The target is a small phage protein from Bacillus, and this sequence may be just one domain of it. The binding site combines strands rich in hydrophobic side chains, a helical face bearing lysines and a tyrosine, and neighbouring loops. The binder is a nanobody of 122 residues, numbered sequentially rather than by an antibody scheme.

Target: MTRKEQFMELMKMTAIKGMTVFYFGVKMKDFPQEELIVNHVDNLDKKLEYIDKTYNDDMKHASGMVEITSFGHSLDMTTMPDDVIYEFDEEN

Starting nanobody: QVQLVESGGGLVQAGASLRLSCAASGSISTGILSFMGWYRQAPGKQRELVAAIRLKDGATNYADSVKGRFTISRDRAKNMVYLQMNSLKPEDTAVYYCNFEQISSEYDIESWGQGTQVTVSS

Predicted complex (target, then binder):
């Protein structure tokens, strides 16, 4: 399963599981700090359409400037753990 | 929202230089997740990255095929991005597109110019 398939599979379940928040961590080229992008589920379809169009199977942006390195979803902002970032499974 | 206009394309012989310009208008963010770039598309091929520049700090990325020959740069005051293309080869023949992208929590901005033709004859 590619990183993109893992990302898309989890993210598509956000609304089905009743989650209101989804998020992903991005790493910019030559910048060591991962940045967390947090989105409300209302933006899910537009965000996934953009990511599907602009990122490859390894979740690297076509520009080479951005990589999605972690992802997840939560019921709301109050249940989202501080500092918890989910990472891709490397075994497949 | 962001409008991009390319210029500077043309017909040149191999070994020549060209400078492409991209004028950007509208609301331009210079945050860490904002960048501009040049892509190109030759007939029958997919659009491919040529060069990108992060707007906050000017960090760059280049396709391997153009490293050492092409340079992306910007003029912050004029909202201009340039692509200096040296030692042009017939393989560089394509329509060149300017691109702006901004990634945010609420929405993403993606803008493309209409393209400028570069033709390199042998």
């Amino acid at each position: 399963m590619t990183r993109k398939e893992q990302f898309m599979e989890l993210m598509k379940m956000t609304a089905i599981k009743g989650m209101t928040v989804f998020y992903f961590g991005v790493k910019m080229k030559d910048f060591p700090q991962e940045e967390l992008i947090v989105n409300h589920v209302d933006n899910l379809d537009k965000k996934l359409e953009y990511i599907d169009k602009t990122y490859n199977d390894d979740m690297k942006h076509a520009s080479g400037m951005v990589e999605i390195t972690s992802f997840g979803h939560s019921l709301d902002m109050t249940t989202m753990p501080d500092d918890v970032i989910y990472e891709f499974d490397e075994e497949n | 929202q962001v409008q991009l206009v390319e210029s500077g394309g043309g017909l040149v012989q191999a070994g020549a230089s060209l400078r492409l310009s991209c004028a950007a208008s509208g609301s331009i963010s210079t945050g860490i997740l904002s960048f501009m770039g040049w892509y190109r598309q030759a007939p029958g091929k997919q659009r491919e990255l040529v060069a990108a520049i992060r707007l906050k700090d000017g960090a760059t990325n280049y396709a391997d095929s153009v490293k050492g020959r092409f340079t992306i740069s910007r003029d912050r005051a004029k909202n201009m991005v340039y692509l200096q293309m040296n030692s042009l080869k017939p393989e560089d023949t394509a329509v060149y597109y300017c691109n702006f992208e901004q990634i945010s929590s609420e929405y993403d901005i993606e803008s493309w110019g209409q393209g400028t033709q570069v033709t390199v004859s042998s």

Every structure and outcome here was computed rather than measured, so a better rank means only a better predicted interface.

At the start, the nanobody's CDR1 loop lay against the target's V26, M28, F31, I37 and V66. CDR2 covered the target loops around K29 and M65, while CDR3 reached the helical face, forming salt bridges with the target's K47 and K53. This design served as the current lead until a mutant outranked it. All mutations are in the nanobody.

## Mutant 1: A52M, E106S, Y107D

This combination ranked far worse than the current lead. In CDR2, A52 had rested against the target's M65, where a long methionine may not fit. In CDR3, E106 had hydrogen-bonded through its backbone to the target's N43, and Y107 had only grazed K47. The mutant could not be placed reliably, so its new contacts are unknown.

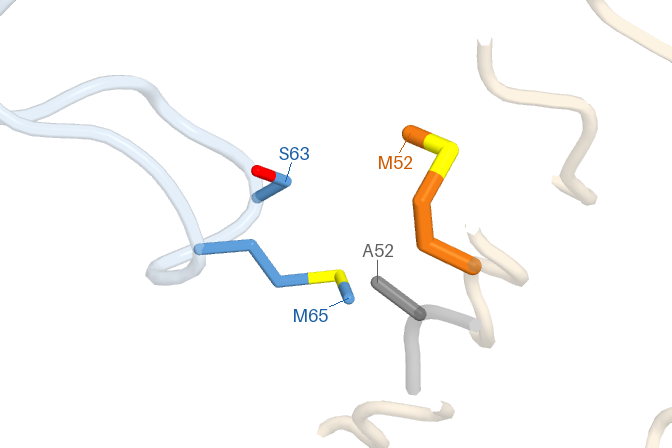
A52M near the target's S63 and M65, with the old side chain in gray, the new one in orange and target residues in blue. These views use one predicted model apiece and draw its polar contacts as dashes; the text goes by what most predictions agree on, which may be fewer bonds.

## Mutant 2: I32V, N61Y, E110S

The mutant ranked worse, and its position on the target was uncertain. Valine shortened a CDR1 side chain that had touched the target's M28 and F31, and serine removed the charge that had paired with K53. Tyrosine replaced a compact CDR2 asparagine that had hydrogen-bonded to the target's S63 backbone. Any of these could have contributed.

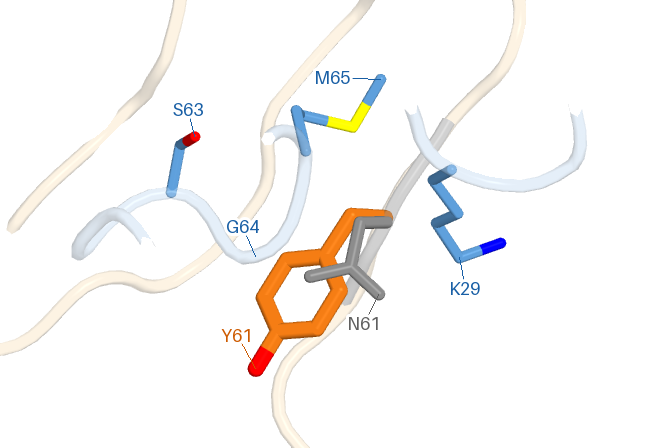
N61Y, laid onto the earlier pose, beside the target's K29, S63, G64 and M65.

## Mutant 3: A59P, S104P

These two prolines ranked worse and gave no dependable pose. The nanobody's A59 had hardly reached the target's M65, but S104 had made a backbone hydrogen bond to K47. Proline restricts the backbone and lacks an amide hydrogen, so it may have distorted either loop.

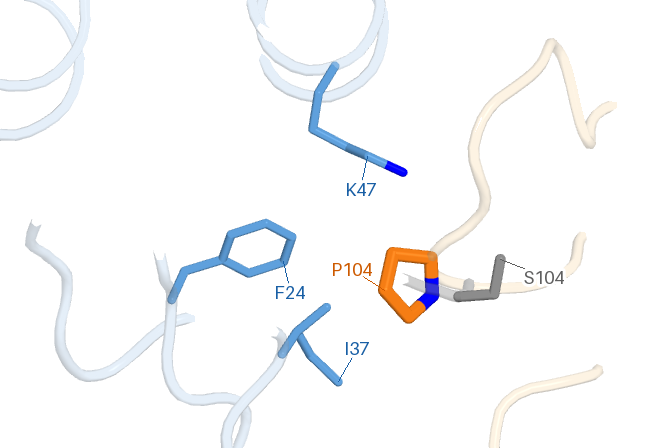
S104P with the target's F24, I37 and K47.

## Mutant 4: A52G, R54L, D108Y

A far worse ranking followed, with no trustworthy binding arrangement. Glycine removed the methyl group that had met the target's M65, and leucine could not reproduce R54's hydrogen bond to the target's K29 backbone. In CDR3, D108 had lain against the target's Y50 and paired with K47, a salt bridge that neutral tyrosine cannot form.

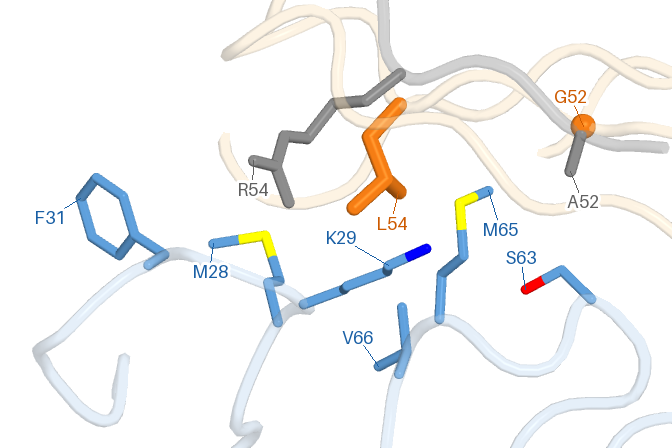
R54L and A52G near the target's M28, K29, F31 and M65.

## Mutant 5: I103V, E106R

This CDR3 pair ranked worse. I103 had touched the target's V66, and the shorter valine may have filled that space less well. Arginine reversed the charge at position 106, near the target's positive K47. With the pose unresolved, both explanations remain guesses.

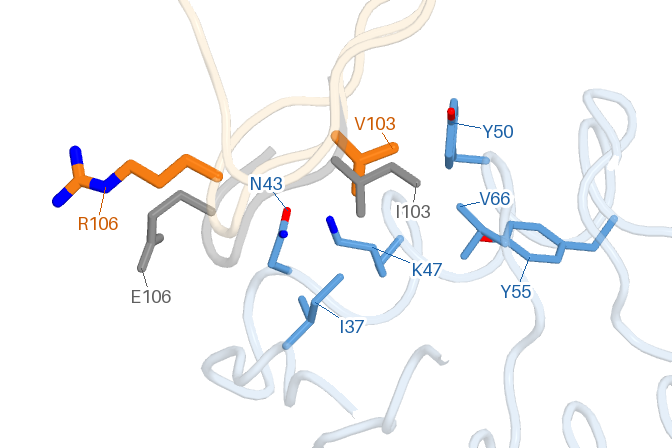
I103V and E106R near the target's I37, N43, K47 and V66.

## Mutant 6: F35Y, S105N, D108V

Together these ranked far worse, and no clear pose emerged. CDR1's F35 had nestled against the target's H61, S63 and V66, and tyrosine added a hydroxyl that would need room and a polar partner. S105 had hydrogen-bonded to the target's V38 backbone, while valine at 108 gave up the charge facing K47.

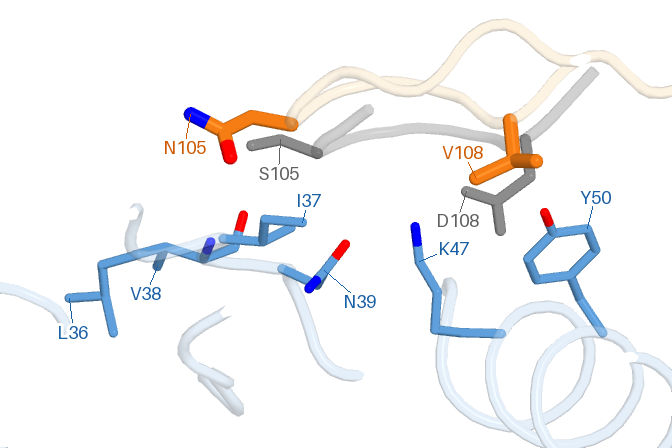
S105N and D108V, laid onto the earlier pose, near the target's V38, N39, K47 and Y50.

## Mutant 7: L33R, Y107N

This pair ranked better and became the current lead. CDR1's L33 had sat on the target's V26, M28 and I37. Arginine lost V26 but kept the other two and added a salt bridge to the target's E35, its hydrocarbon stem and charged tip suiting a greasy patch with an acidic edge.

In CDR3, N107 hydrogen-bonded to the target's K46, whereas tyrosine had only brushed K47. The nanobody's R54 also gained a salt bridge to the target's D30, although E101 lost its hydrogen bond to the target's H61. Both mutations added polar contacts, so the credit cannot be divided.

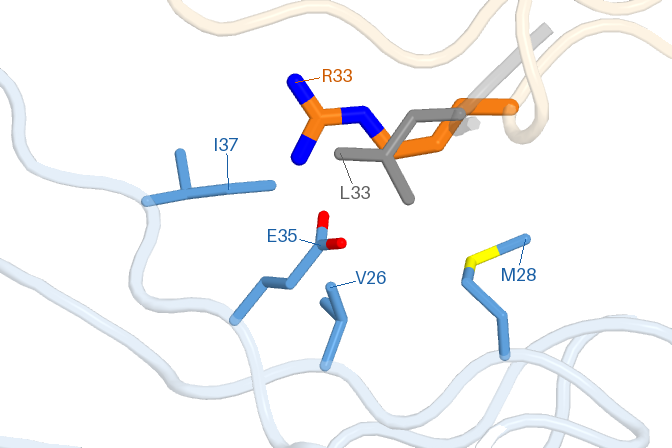
L33R with the target's V26, M28, E35 and I37.

## Mutant 8: I32L, F35Y, D108H

Against the new lead, this mutant ranked far worse and could not be confidently positioned. The nanobody's I32 had touched the target's F31, and its F35 had lain on M65 and V66. Leucine and tyrosine altered the shape of those contacts, while histidine removed the negative charge paired with the target's K47.

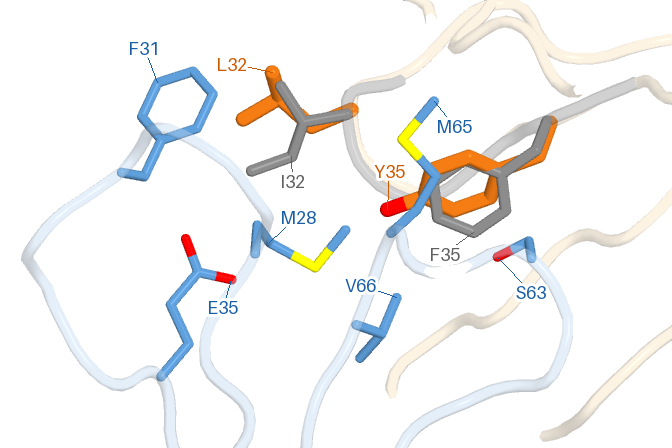
F35Y and I32L, laid onto the earlier pose, near the target's F31, M65 and V66.

## Mutant 9: F35Y, E110V

The result ranked far worse, again without a reliable pose. Tyrosine brought a polar group toward the target's hydrophobic M65 and V66, and valine ruled out E110's salt bridge to the target's K53. This mutant alone could not separate those effects.

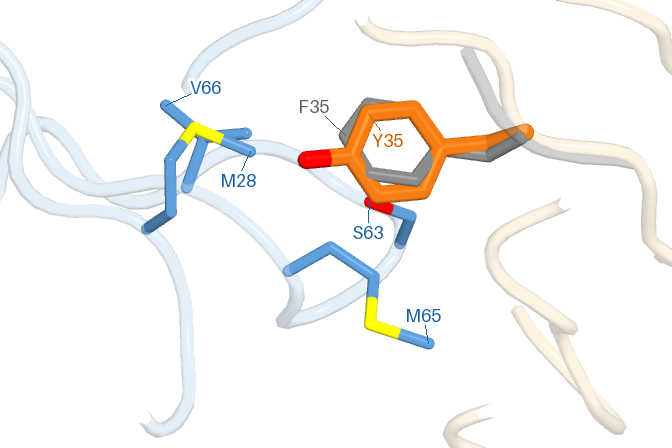
F35Y, laid onto the earlier pose, among the target's M28, S63, M65 and V66.

## Mutant 10: F35Y, N61D

This pairing also ranked far worse, its placement unclear. The nanobody's N61 had touched the target's K29 and hydrogen-bonded to the S63 backbone. Aspartate has a similar shape but cannot donate a hydrogen bond. Meanwhile, F35Y had now fared badly with several different partners, suggesting that the hydroxyl was unwelcome, though it was never tested alone.

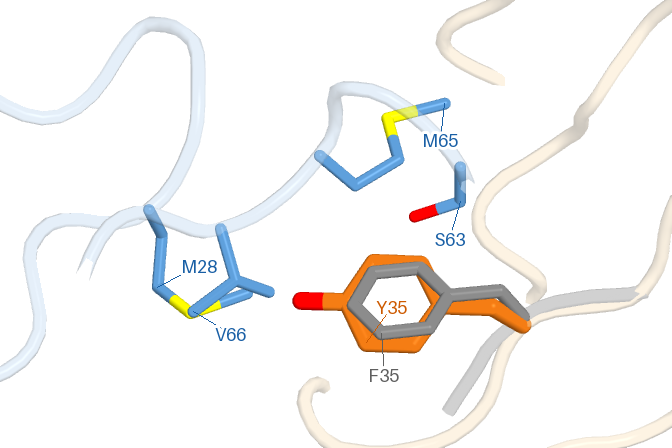
F35Y, laid onto the earlier pose, with the target's M28, S63, M65 and V66.

## Mutant 11: A52G, R54F, N61Q

These CDR2 mutations ranked far worse and left the binding mode undetermined. A52 had contacted the target's S63 and M65, and glycine offered no side chain in its place. Phenylalanine swapped the arginine bonded to the target's K29 and D30 for a rigid ring. Glutamine lengthened position 61, perhaps overshooting the target's S63 backbone.

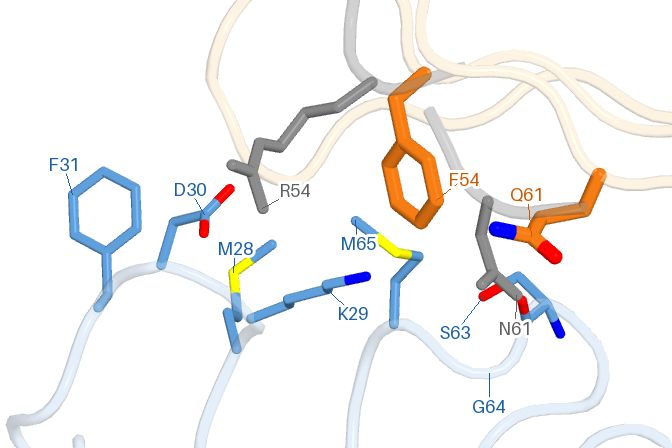
R54F and N61Q near the target's K29, D30, F31 and S63.

## Mutant 12: I32Y, F35I, N61P

The trio ranked far worse, with no credible pose to inspect. Tyrosine added bulk beside the target's F31, isoleucine replaced the flat ring on M65 and V66, and proline removed the amide that had reached S63. Keeping the nanobody's position 35 hydrophobic was not enough in this company.

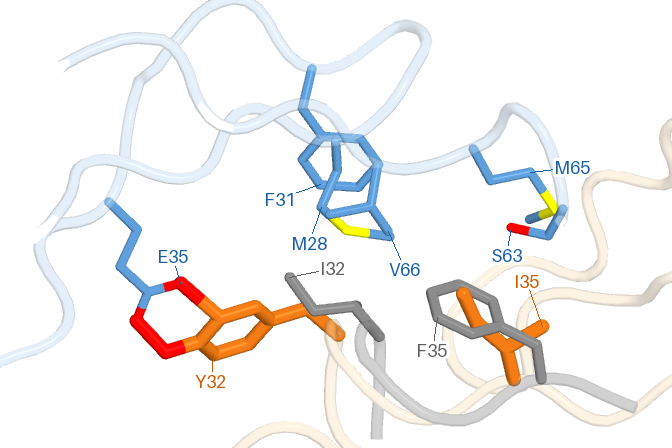
F35I and I32Y near the target's M28, F31, M65 and V66.

## Mutant 13: I32W, A59Y

Adding these aromatics ranked worse. W32 touched the target's F31 just as isoleucine had, while Y59 spread over the target's K29, D30 and M65, which alanine had scarcely approached. However, the nanobody's R54 lost its contacts with D30 and F31. The extra bulk may have displaced existing interactions, though the contacts do not fully explain the decline.

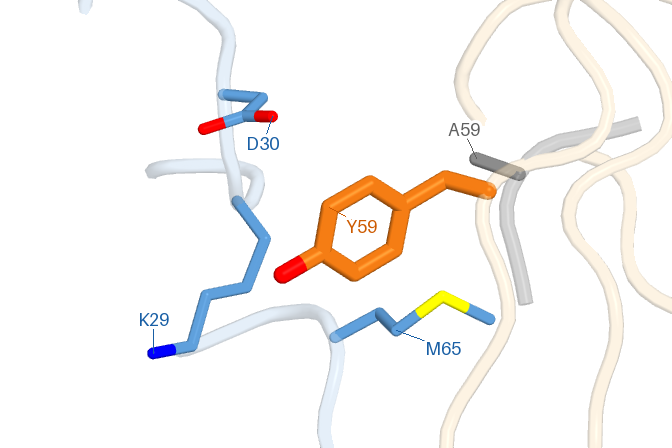
A59Y with the target's K29, D30 and M65.

## Mutant 14: R33Y, S105N

This mutant ranked worse than the current lead. Y33 lay on the target's V26, M28 and E35, but lost I37 and could not form arginine's salt bridge. N105 kept a backbone hydrogen bond to the target's N39 and exchanged one to K47 for a bond to the V38 backbone. The nanobody's R54 also lost its pairing with the target's D30, so weaker charge complementarity is a plausible cause.

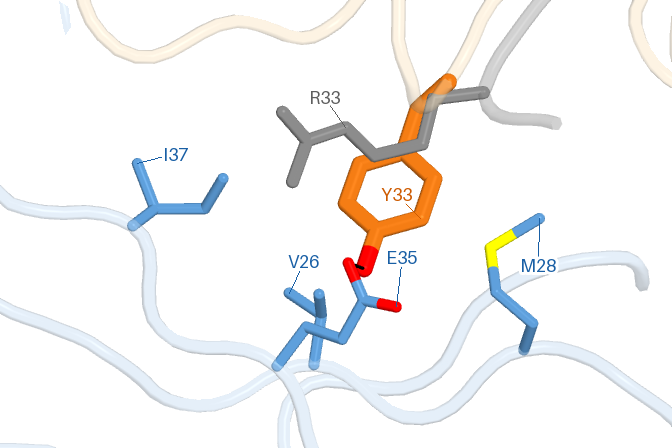
R33Y beside the target's V26, M28, E35 and I37.

## Mutant 15: R54S, E110D

The shorter side chains ranked better, making this the current lead. R54 had engaged the target's K29, D30 and F31, whereas serine only skimmed M65. E110 had formed a salt bridge with the target's K53, whereas aspartate made just glancing contact with the target's Y50 and T54.

These lost contacts do not explain the improvement. They did show that neither salt bridge was essential to the predicted interface.

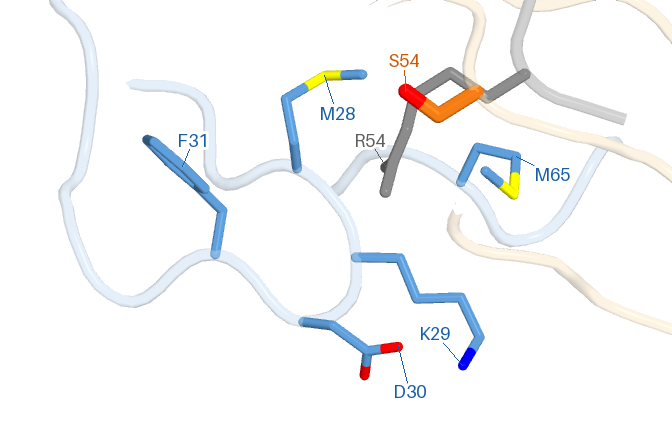
R54S near the target's M28, K29, D30, F31 and M65.

## Mutant 16: S54G, D57Y

This CDR2 pair ranked far worse, and the nanobody shifted on the target. D57 had been at the fringe of the target's K29 and F31, but tyrosine settled against Q33 and E35. G54 made only faint contact with the target's M28 and E35, and the nanobody's N107 lost its hydrogen bond to K46. The new ring or glycine's flexibility may have favored a poorer orientation.

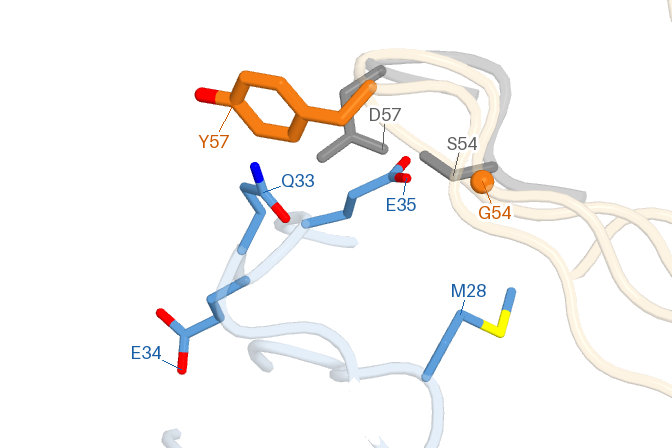
D57Y and S54G, with the old binder laid onto the new pose, near the target's M28, Q33, E34 and E35.

## Mutant 17: N61W, E101L

These substitutions ranked far worse and yielded no convincing pose. The nanobody's N61 had hydrogen-bonded to the target's S63 backbone, and CDR3's E101 to the target's Y50 and H61. Tryptophan is much bulkier than asparagine, and leucine's side chain cannot hydrogen-bond, so both may have been poor matches for these polar partners.

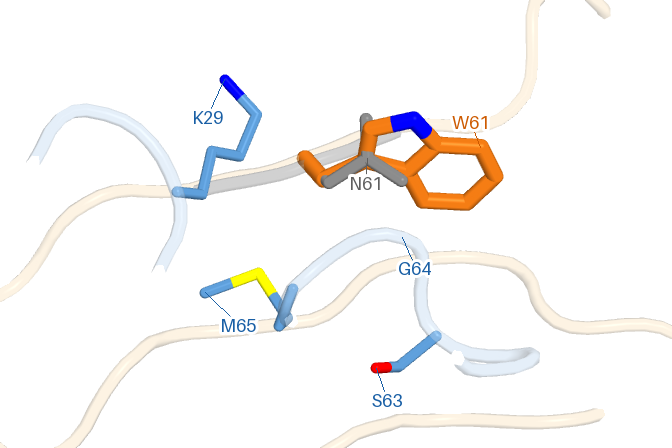
N61W, laid onto the earlier pose, beside the target's K29, S63, G64 and M65.

## Mutant 18: E106G, I109W, D110P

This CDR3 combination ranked better and became the current lead. I109 had hardly touched the target's Y50, but tryptophan lay across E49, Y50 and K53 on the target's helix. Its broad ring suits both an aromatic neighbour and the hydrocarbon stems of charged residues.

At position 106, the backbone hydrogen bond moved from the target's N43 to K47, while P110 made no lasting contact. The nanobody's I103 gained the target's V26 and I37, although E101 lost its bond to Y50. Tryptophan is a tempting explanation, but glycine and proline may also have helped by reshaping the loop.

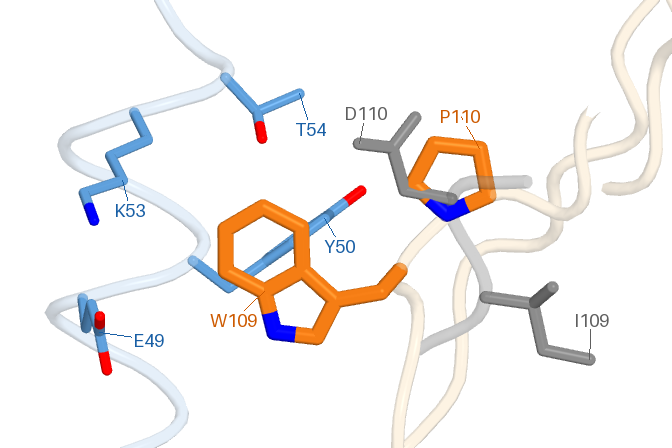
I109W and D110P with the target's E49, Y50, K53 and T54.

## The resulting design

Mutant 18 was the best overall, carrying L33R, R54S, E106G, Y107N, I109W and E110P relative to the starting nanobody. It ranked far better than the start, with a moderately confident predicted interface.

Final nanobody: QVQLVESGGGLVQAGASLRLSCAASGSISTGIRSFMGWYRQAPGKQRELVAAISLKDGATNYADSVKGRFTISRDRAKNMVYLQMNSLKPEDTAVYYCNFEQISSGNDWPSWGQGTQVTVSS

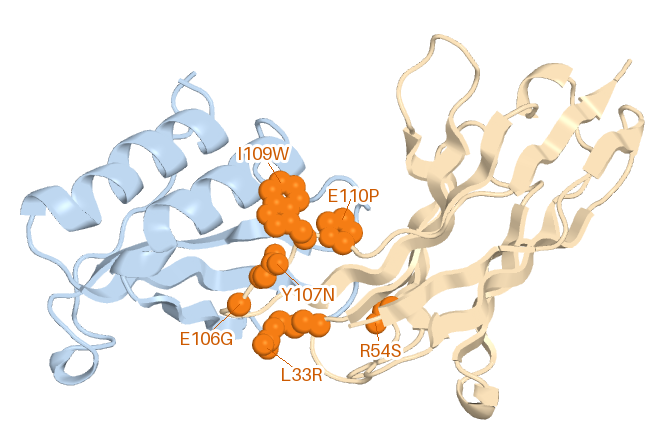
The whole final complex, with the target in pale blue, the binder in pale orange and side chains that differ from the start as orange spheres.

## What this target wants

The predictions favor hydrophobic cover over the target's strands and nearby loop: the nanobody's F35 on M28, M65 and V66, I103 on V26, I37 and V66, and a small A52 against M65. At the edge, they favor arginine at 33, long enough to cross M28 and I37 and reach the target's E35.

On the helical face, they favor a broad aromatic at nanobody position 109 and an aspartate at 108 to pair with the target's K47. Polar anchors complete the interface: the nanobody's N61 and S105 bond to the target's S63 and V38 backbone, E101 to the target's H61, and the backbone at 104 and 106 to K47.

The predictions argue against replacing the nanobody's F35, N61 or D108, or adding aromatic bulk in CDR2, since every such mutant ranked lower. Salt bridges from positions 54 and 110 appeared dispensable. Because mutations always came in combination, each of these preferences remains an inference.